# Nanobody design review: a bacterial GIY-YIG nuclease family protein

The starting design was a 114-residue nanobody (VHH) modeled against a bacterial GIY-YIG nuclease family protein, possibly a single domain of it.

Target sequence: MNIIFDEHEFSLPTRIAEWEPPKKPGLYVILKADLSSSPIPLKPIYFGQTRNFAERGFLKSHENYKYWVKEAGSEDSIFIAIYIMLGSIEEERKTMEDDLIAKYRPVCN

Starting nanobody: QVQLVESGGGLVQAGGSLRLSCAASGSTGTPIIMGWYRQAPGKQRELVAAISSDGSIRYADSVKGRFTLSRDNAKNTVYLQMNSLKPEDTAVYYCNVVDYMPYWGQGTQVTVSS

Predicted structure:
Amino acid sequence: MNIIFDEHEFSLPTRIAEWEPPKKPGLYVILKADLSSSPIPLKPIYFGQTRNFAERGFLKSHENYKYWVKEAGSEDSIFIAIYIMLGSIEEERKTMEDDLIAKYRPVCN
Amino acid sequence: QVQLVESGGGLVQAGGSLRLSCAASGSTGTPIIMGWYRQAPGKQRELVAAISSDGSIRYADSVKGRFTLSRDNAKNTVYLQMNSLKPEDTAVYYCNVVDYMPYWGQGTQVTVSS
Repeated sequence: MNIIFDEHEFSLPTRIAEWEPPKKPGLYVILKADLSSSPIPLKPIYFGQTRNFAERGFLKSHENYKYWVKEAGSEDSIFIAIYIMLGSIEEERKTMEDDLIAKYRPVCN
Repeated sequence: QVQLVESGGGLVQAGGSLRLSCAASGSTGTPIIMGWYRQAPGKQRELVAAISSDGSIRYADSVKGRFTLSRDNAKNTVYLQMNSLKPEDTAVYYCNVVDYMPYWGQGTQVTVSS
């Protein structure tokens, strides 16, 4: 089941430790398990954007990685979903990222 | 890779009981979450009951005191005991297992007649 944020269809959430990044630009959401969340027991904790999901410094090298781990409780409890934006420029991605952050107020942003 | 088989649904009169069962196969460890959601026609899927790997359990307010969730880790199976059933409990009940990703069962119909 894909996950929807602000009417945008993100990919199926997968555990970040086993996720394979595509060489594509877009938005991403970091999620943690949350029993109160619906319709999926995953809650967004961070929104970001990138020109290339496969860029070095993304997963474990990300500056916020340790905060995601702390919030989720373990590395194995962190999930990612993505929204690919082929042909996008940084301004477009940042605008959508800002809108998502404002709407969902994730704890790690 | 993970497959879920729900069983135990059916038709029951109000005040009756049903026990739902969900067996997971292909899991590579203890899932982060196992539980049940339900969806009535025209409504969004909603939490019924879920248990996390640390043993914490959450119930929807509408089922507290009537439904009991339990887990058998040796069988990778979660059970939902539904007592004092009401017509508003009528829905398709979906098993949910969050492991590598969220997995969903095919759904089992529960119909509570008045």

All structures here were modeled, and every effect on binding is a prediction drawn from them. Numbering runs sequentially along each chain, without an antibody scheme.

The nanobody sat across the target's Ala33 to Leu42 stretch. Binder Ile33 in CDR1 lay against target Ala33, Leu35 and Pro41, with CDR2 also meeting Leu35. Framework Tyr37 hydrogen-bonded to the backbone of target Ser37. CDR3 reached from target Pro41 and Phe79 to the Leu12 to Arg15 loop and helical Glu18.

## 1. I33F and Y100F

Binder Ile33 touched target Ala33, Leu35 and Pro41, while CDR3's Tyr100 touched target Thr14 and Glu18 and formed a backbone hydrogen bond with Arg15. The calculation disfavored the variant. No reliable pose emerged, so neither the bulkier residue at 33 nor the missing hydroxyl at 100 could be singled out.

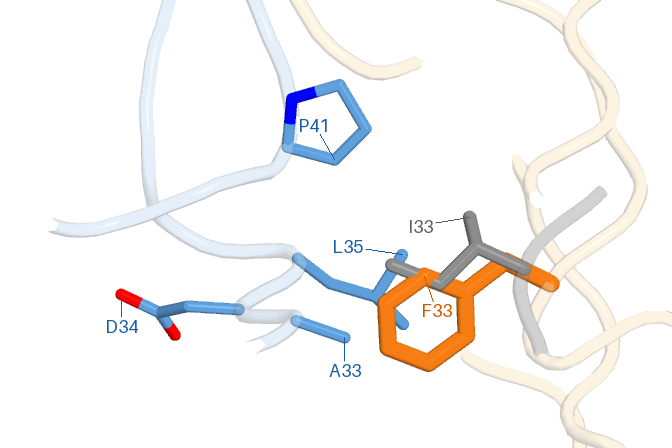
I33F beside target Ala33, Asp34, Leu35 and Pro41, with the old side chain gray, the new one orange and target residues blue. Here and below, any dashes link polar atoms that lie close in one sampled model; only those that persist from model to model count as bonds in the text.

## 2. I33W and M101E

Binder Ile33 was replaced together with CDR3's Met101, which rested against target Leu12. This variant was far inferior by the score and could not be placed with confidence. Tryptophan may have been too large, or glutamate a poor neighbor for leucine.

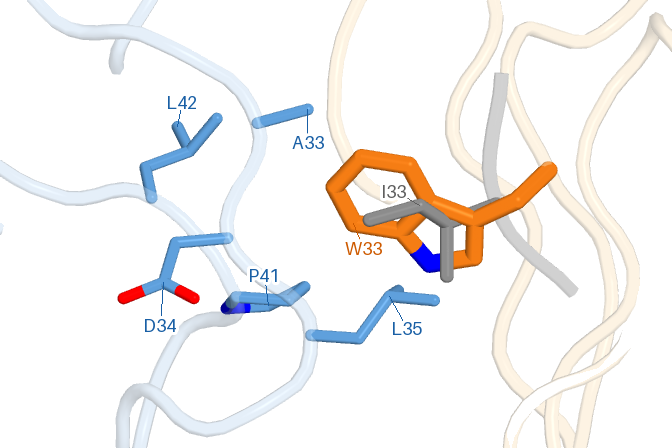
I33W with target Ala33, Asp34, Leu35, Pro41 and Leu42.

## 3. I33W and N96S

Binder Ile33 and CDR3's Asn96 both touched target Pro41. The calculation strongly disfavored the pair, and the binding mode was again uncertain. Both tryptophan variants had fared badly, suggesting limited room at position 33, though neither isolated it.

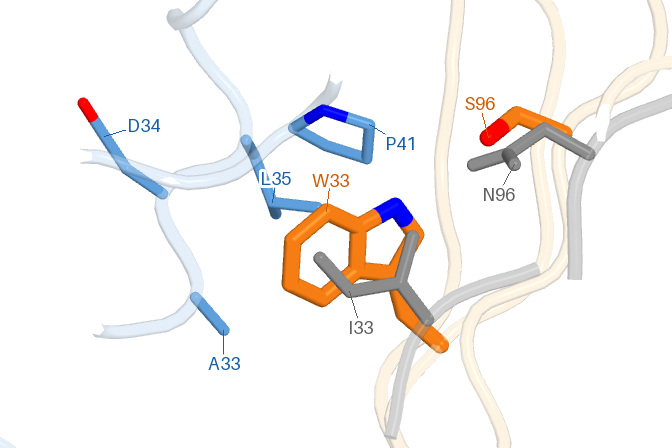
I33W and N96S with target Ala33, Asp34, Leu35 and Pro41.

## 4. I33L and D99N

Binder Ile33 changed alongside CDR3's Asp99, which made a salt bridge and a backbone hydrogen bond with target Arg15. The result was far inferior by the score, with no dependable pose. Leucine matches isoleucine in size, so branching might matter, but the loss of charge at 99 confounded the comparison.

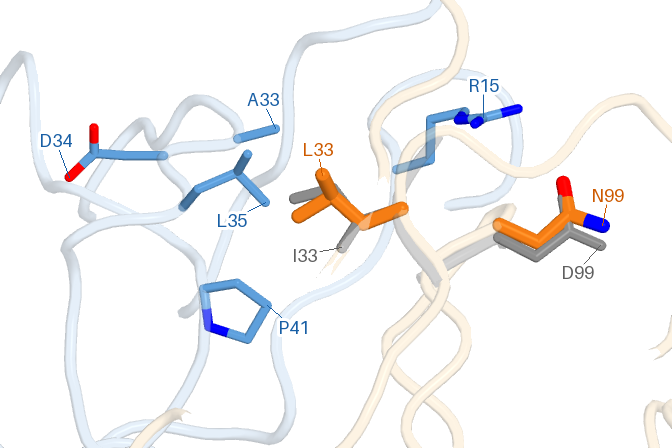
I33L and D99N with target Arg15, Ala33, Asp34, Leu35 and Pro41.

## 5. D99L and Y100L

Binder Asp99 and Tyr100 both hydrogen-bonded with target Arg15. Making both leucine was disfavored by the calculation and left the pose unresolved. Two nonpolar side chains may have been a poor match for this charged edge of the target.

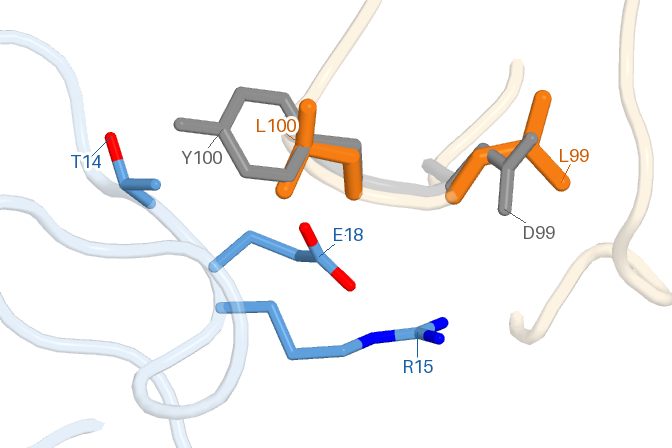
D99L and Y100L with target Thr14, Arg15 and Glu18.

## 6. D99G and Y100E

These substitutions removed binder Asp99's salt bridge to target Arg15 and the Tyr100 ring that lay against target Thr14 and Glu18. The variant was superior by the score and became the best design so far.

Gly99 and Glu100 kept the backbone hydrogen bonds with Arg15, and CDR1's Thr30 added another. The original salt bridge and ring were thus dispensable here. Glycine may have eased the loop's fit while glutamate kept a negative charge nearby.

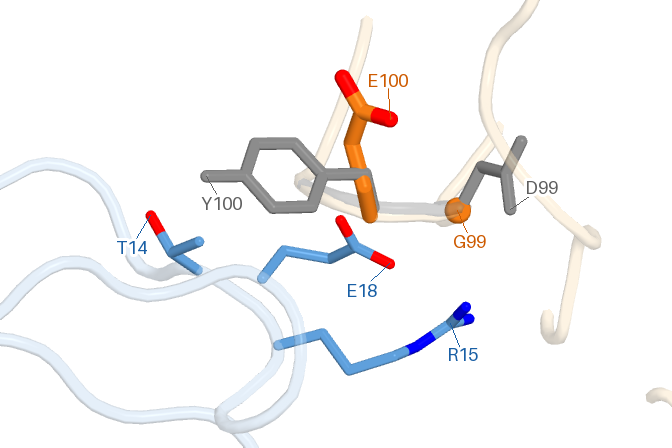
D99G and Y100E with target Thr14, Arg15 and Glu18.

## 7. A50P and P102A

CDR2's Ala50 only grazed target Leu35, while CDR3's Pro102 rested on target Leu12 and Pro13. The calculation disfavored this variant relative to the Gly99/Glu100 design.

Pro50 met Leu35, but Ala102 had no lasting contact. The binder moved, losing its Ile33 contact with Leu35 and the hydrogen bonds from Thr30 and Tyr37. Adding or removing a rigid proline could each have altered the backbone.

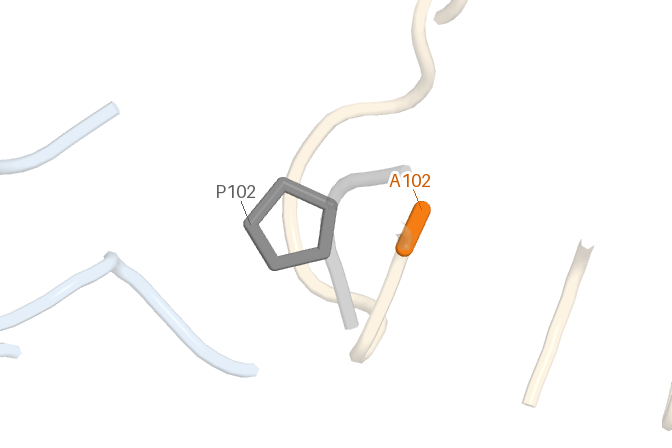
P102A, with the old binder laid onto the new pose and no target residue close enough to draw.

## 8. E100Y and P102F

Binder Glu100 shared a backbone hydrogen bond with target Arg15, and Pro102 touched target Leu12 and Pro13. The variant proved inferior by the score, without a trustworthy pose. It may have suffered from lost charge, lost rigidity or added bulk.

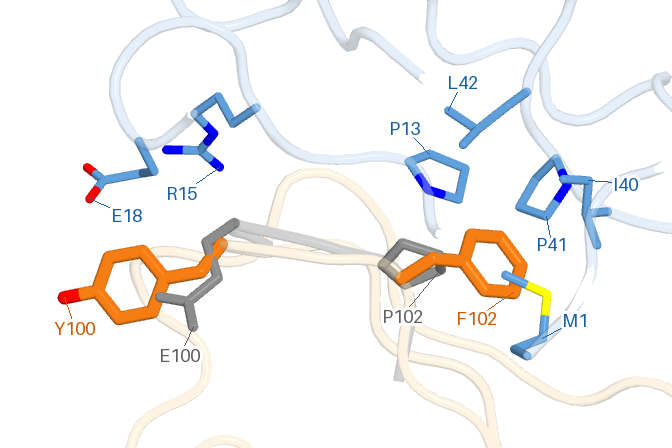
E100Y and P102F with target Met1, Pro13, Arg15, Glu18, Ile40, Pro41 and Leu42.

## 9. S56L and V98L

CDR2's Ser56 had no consistent target contact, and CDR3's Val98 touched target Pro41 and Phe79. The calculation strongly favored the variant, and both leucines were carried forward.

Leu56 reached target Leu35, while Leu98 added target Ala33 and Leu42 to valine's partners. Binder Ile33 gained target Asp34, Tyr37 gained Ile40, and Leu47 gained Ser36, although binder Arg45 lost a hydrogen bond to Ser38. Fuller burial of nonpolar surface probably explained the gain, with each leucine's share unknown.

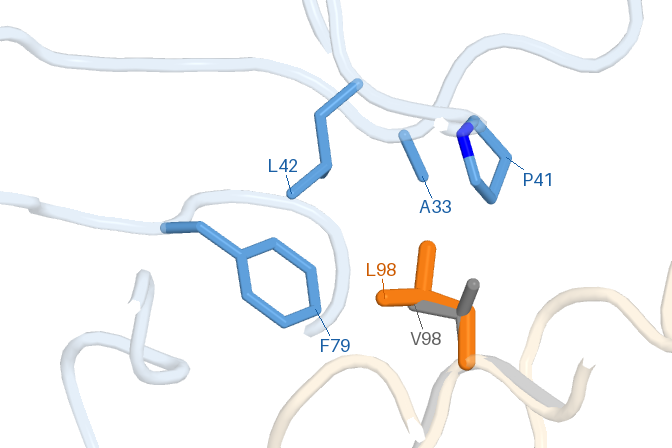
V98L with target Ala33, Pro41, Leu42 and Phe79.

## 10. S53R

CDR2's Ser53 made no persistent contact with the target. Arginine there was superior by the score, giving a new best design so far.

Arg53 formed a salt bridge with target Asp76 and a hydrogen bond to Ser74. This lone substitution earned the credit, most likely because its long, positive side chain reached an acidic loop that serine could not.

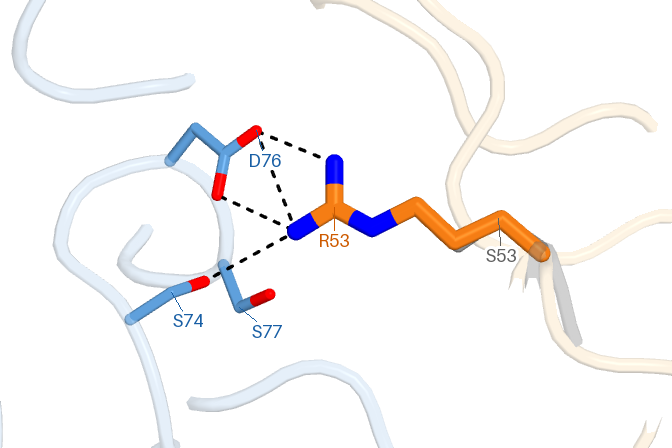
S53R with target Ser74, Asp76 and Ser77.

## 11. I32V and R58H

CDR1's Ile32 now touched target Ser77 and Phe79, and CDR2's Arg58 lay along target Leu35. Against the Arg53 design, the pair was strongly disfavored by the calculation.

His58 kept Leu35, but the shorter Val32 lost Phe79. The binder settled differently, giving up the Thr30 and Tyr37 hydrogen bonds. Lost nonpolar contact at position 32 was a plausible cause.

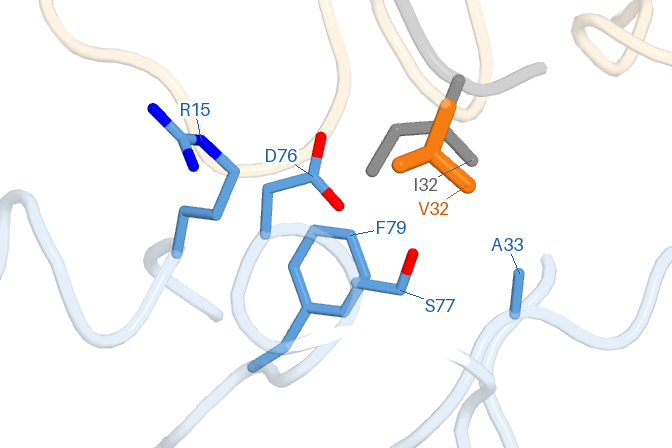
I32V with target Arg15, Ala33, Asp76, Ser77 and Phe79.

## 12. R58E and L98F

Binder Arg58 touched target Leu35, and Leu98 nestled among target Ala33, Pro41, Leu42 and Phe79. By the score, this variant was far inferior.

Glu58 still met Leu35, but Phe98 touched only target Ile40 and Pro41. The binder was displaced and lost Tyr37's bond to target Ser37, while Glu100 gained a salt bridge with target Arg15. The ring probably did not fit leucine's site, though the charge reversal at 58 may have contributed.

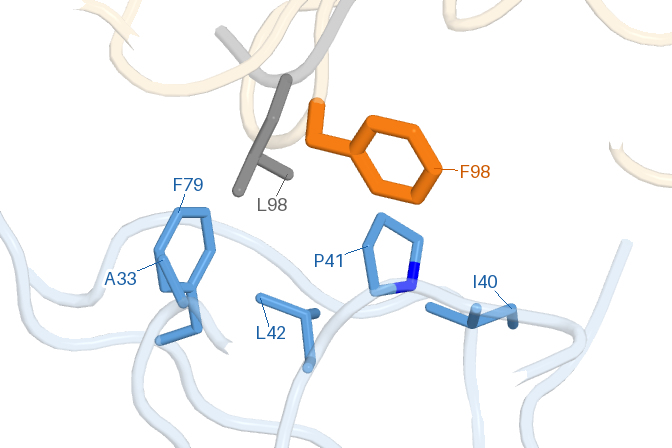
L98F with target Ala33, Ile40, Pro41, Leu42 and Phe79.

## 13. R58H and M101V

Binder Arg58 and Met101 rested on target Leu35 and Leu12, respectively. The calculation disfavored their replacement by a wide margin.

Both new residues kept those partners, yet binder Thr30 lost target Arg15, Ile33 lost Asp34, and Tyr37 lost Ile40. A short, branched valine may have seated CDR3 less well, but the local contacts did not explain the drop.

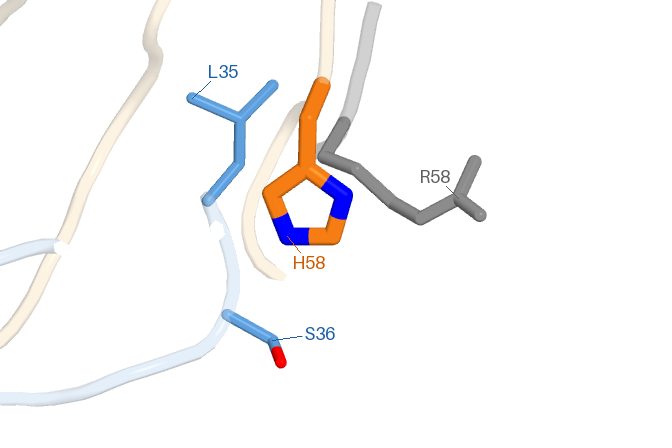
R58H with target Leu35 and Ser36.

## 14. T30K and R58H

Binder Thr30 made a backbone hydrogen bond to target Arg15, and Arg58 touched target Leu35. The variant was about level by the score and was not adopted.

Lys30 kept the bond and His58 added target Ser36, while binder Arg53 lost its bond to target Ser74. Histidine therefore looked tolerable, casting suspicion on its partner substitutions in variants 11 and 13.

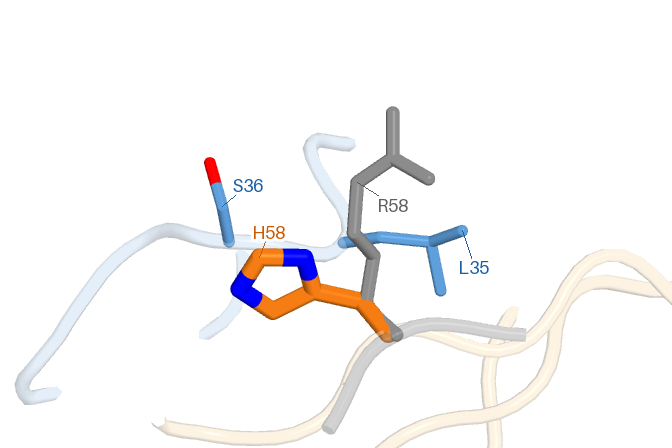
R58H with target Leu35 and Ser36.

## 15. I33F and P102A

Binder Ile33 contacted target Ala33, Asp34, Leu35 and Pro41, and Pro102 covered target Leu12 and Pro13. This combination was heavily disfavored by the calculation.

Phe33 kept the same partners, but Ala102 merely brushed Pro13. Binder Tyr37 lost its hold on target Ser37 through Pro39, although Arg45 gained contacts nearby. The larger ring may have lifted the framework, and alanine probably anchored CDR3 less well.

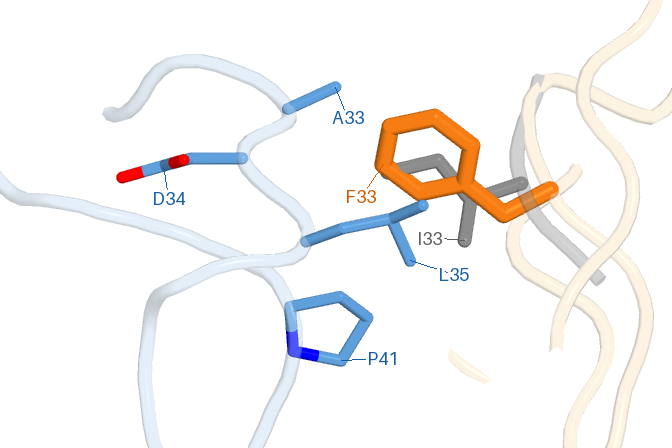
I33F with target Ala33, Asp34, Leu35 and Pro41.

## 16. T30E and I33M

Binder Thr30 bonded through the backbone to target Arg15, and Ile33 occupied its site beside target Leu35. The variant came out far inferior by the score.

Both replacements preserved those contacts, but Glu30 lay near target Asp76, and binder Glu100 came close to target Glu18. Repulsion between like charges was a likely cost, and flexible methionine may have added to it.

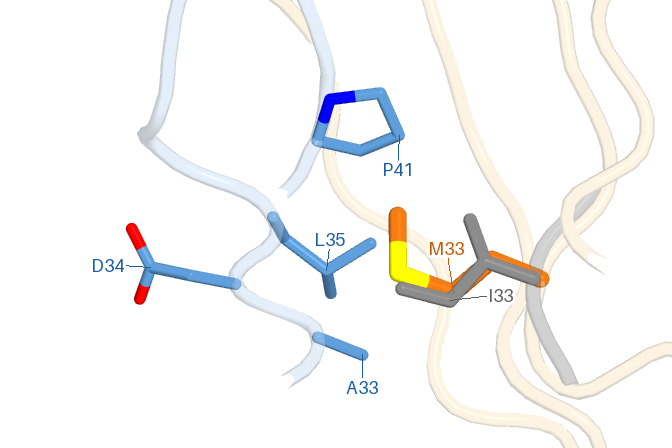
I33M with target Ala33, Asp34, Leu35 and Pro41.

## 17. S52T and G99S

CDR2's Ser52 touched target Leu35, and binder Gly99 made a backbone hydrogen bond to target Arg15. The calculation strongly disfavored these small enlargements.

Thr52 stayed against Leu35, but Ser99 only skimmed target Arg15 and Phe79. Hydrogen bonds to Arg15 vanished at both binder positions 30 and 99, which may explain the result, though crowding by threonine could not be excluded.

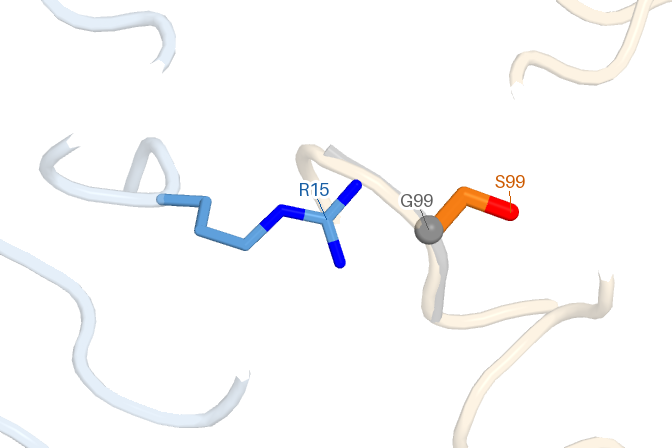
G99S with target Arg15.

## 18. R58H and G99N

Binder Arg58 lay against target Leu35, with Gly99 bonded through its backbone to target Arg15. This variant was superior by the score to the Arg53 design and was kept.

His58 touched target Leu35 and Ser36. Asn99 hydrogen-bonded to Arg15 and binder Glu100 settled against that arginine, although Thr30's bond to it was lost. Asparagine's amide may have supplied a useful polar contact, but neither substitution was tested alone. Its poor showing in variant 4 had come with I33L and a different background.

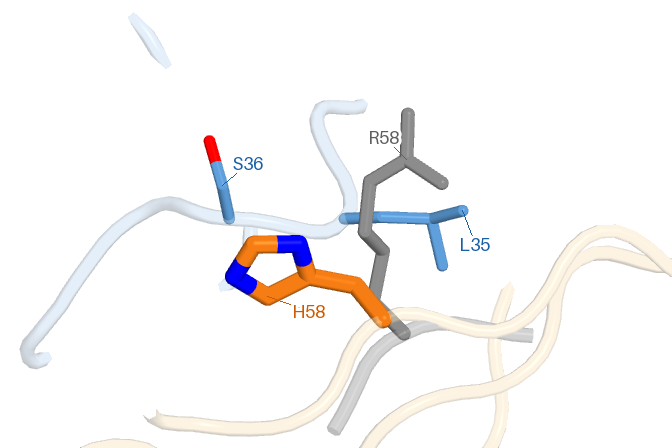
R58H with target Leu35 and Ser36.

## The final design and what the target wants

Variant 18 was the best overall, far superior to the start by the score and with a confidently predicted interface. It carried S53R, S56L, R58H, V98L, D99N and Y100E.

Final nanobody: QVQLVESGGGLVQAGGSLRLSCAASGSTGTPIIMGWYRQAPGKQRELVAAISRDGLIHYADSVKGRFTLSRDNAKNTVYLQMNSLKPEDTAVYYCNVLNEMPYWGQGTQVTVSS

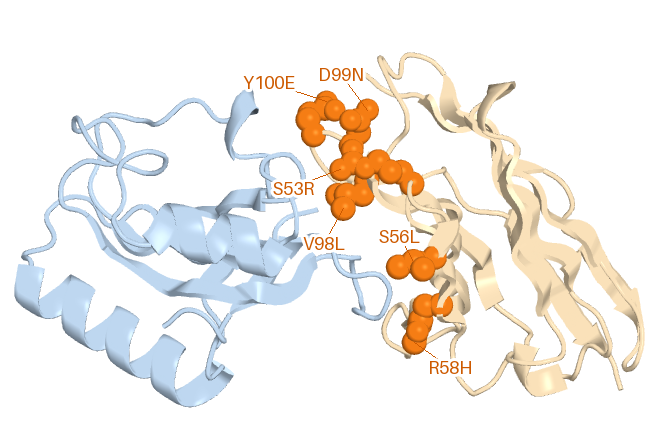
The final complex, with the target pale blue, the binder pale orange and side chains that differ from the start as orange spheres.

The predictions favor a close aliphatic fit around target Ala33, Leu35, Pro41, Leu42 and Phe79, supplied by binder Ile32, Ile33 and Leu98. Leu56 arrived with Leu98, but its own contact did not persist in the final model. Binder Ser52 and His58 suit target Leu35, while Tyr37, Leu47 and Trp104 hold the adjoining loop, and Met101 and Pro102 cover target Leu12.

At the edges, the predictions favor arginine at binder position 53 facing target Asp76, the only gain traced to a single substitution. They also favor hydrogen bonding to target Arg15 from binder positions 99 and 100, best represented by asparagine and glutamate.

They argue against replacing binder Ile33 or Pro102, shortening Ile32 or Met101, placing an aromatic ring at 98, or putting an acid at 30 near target Asp76. Each of these warnings comes from paired substitutions and remains an inference.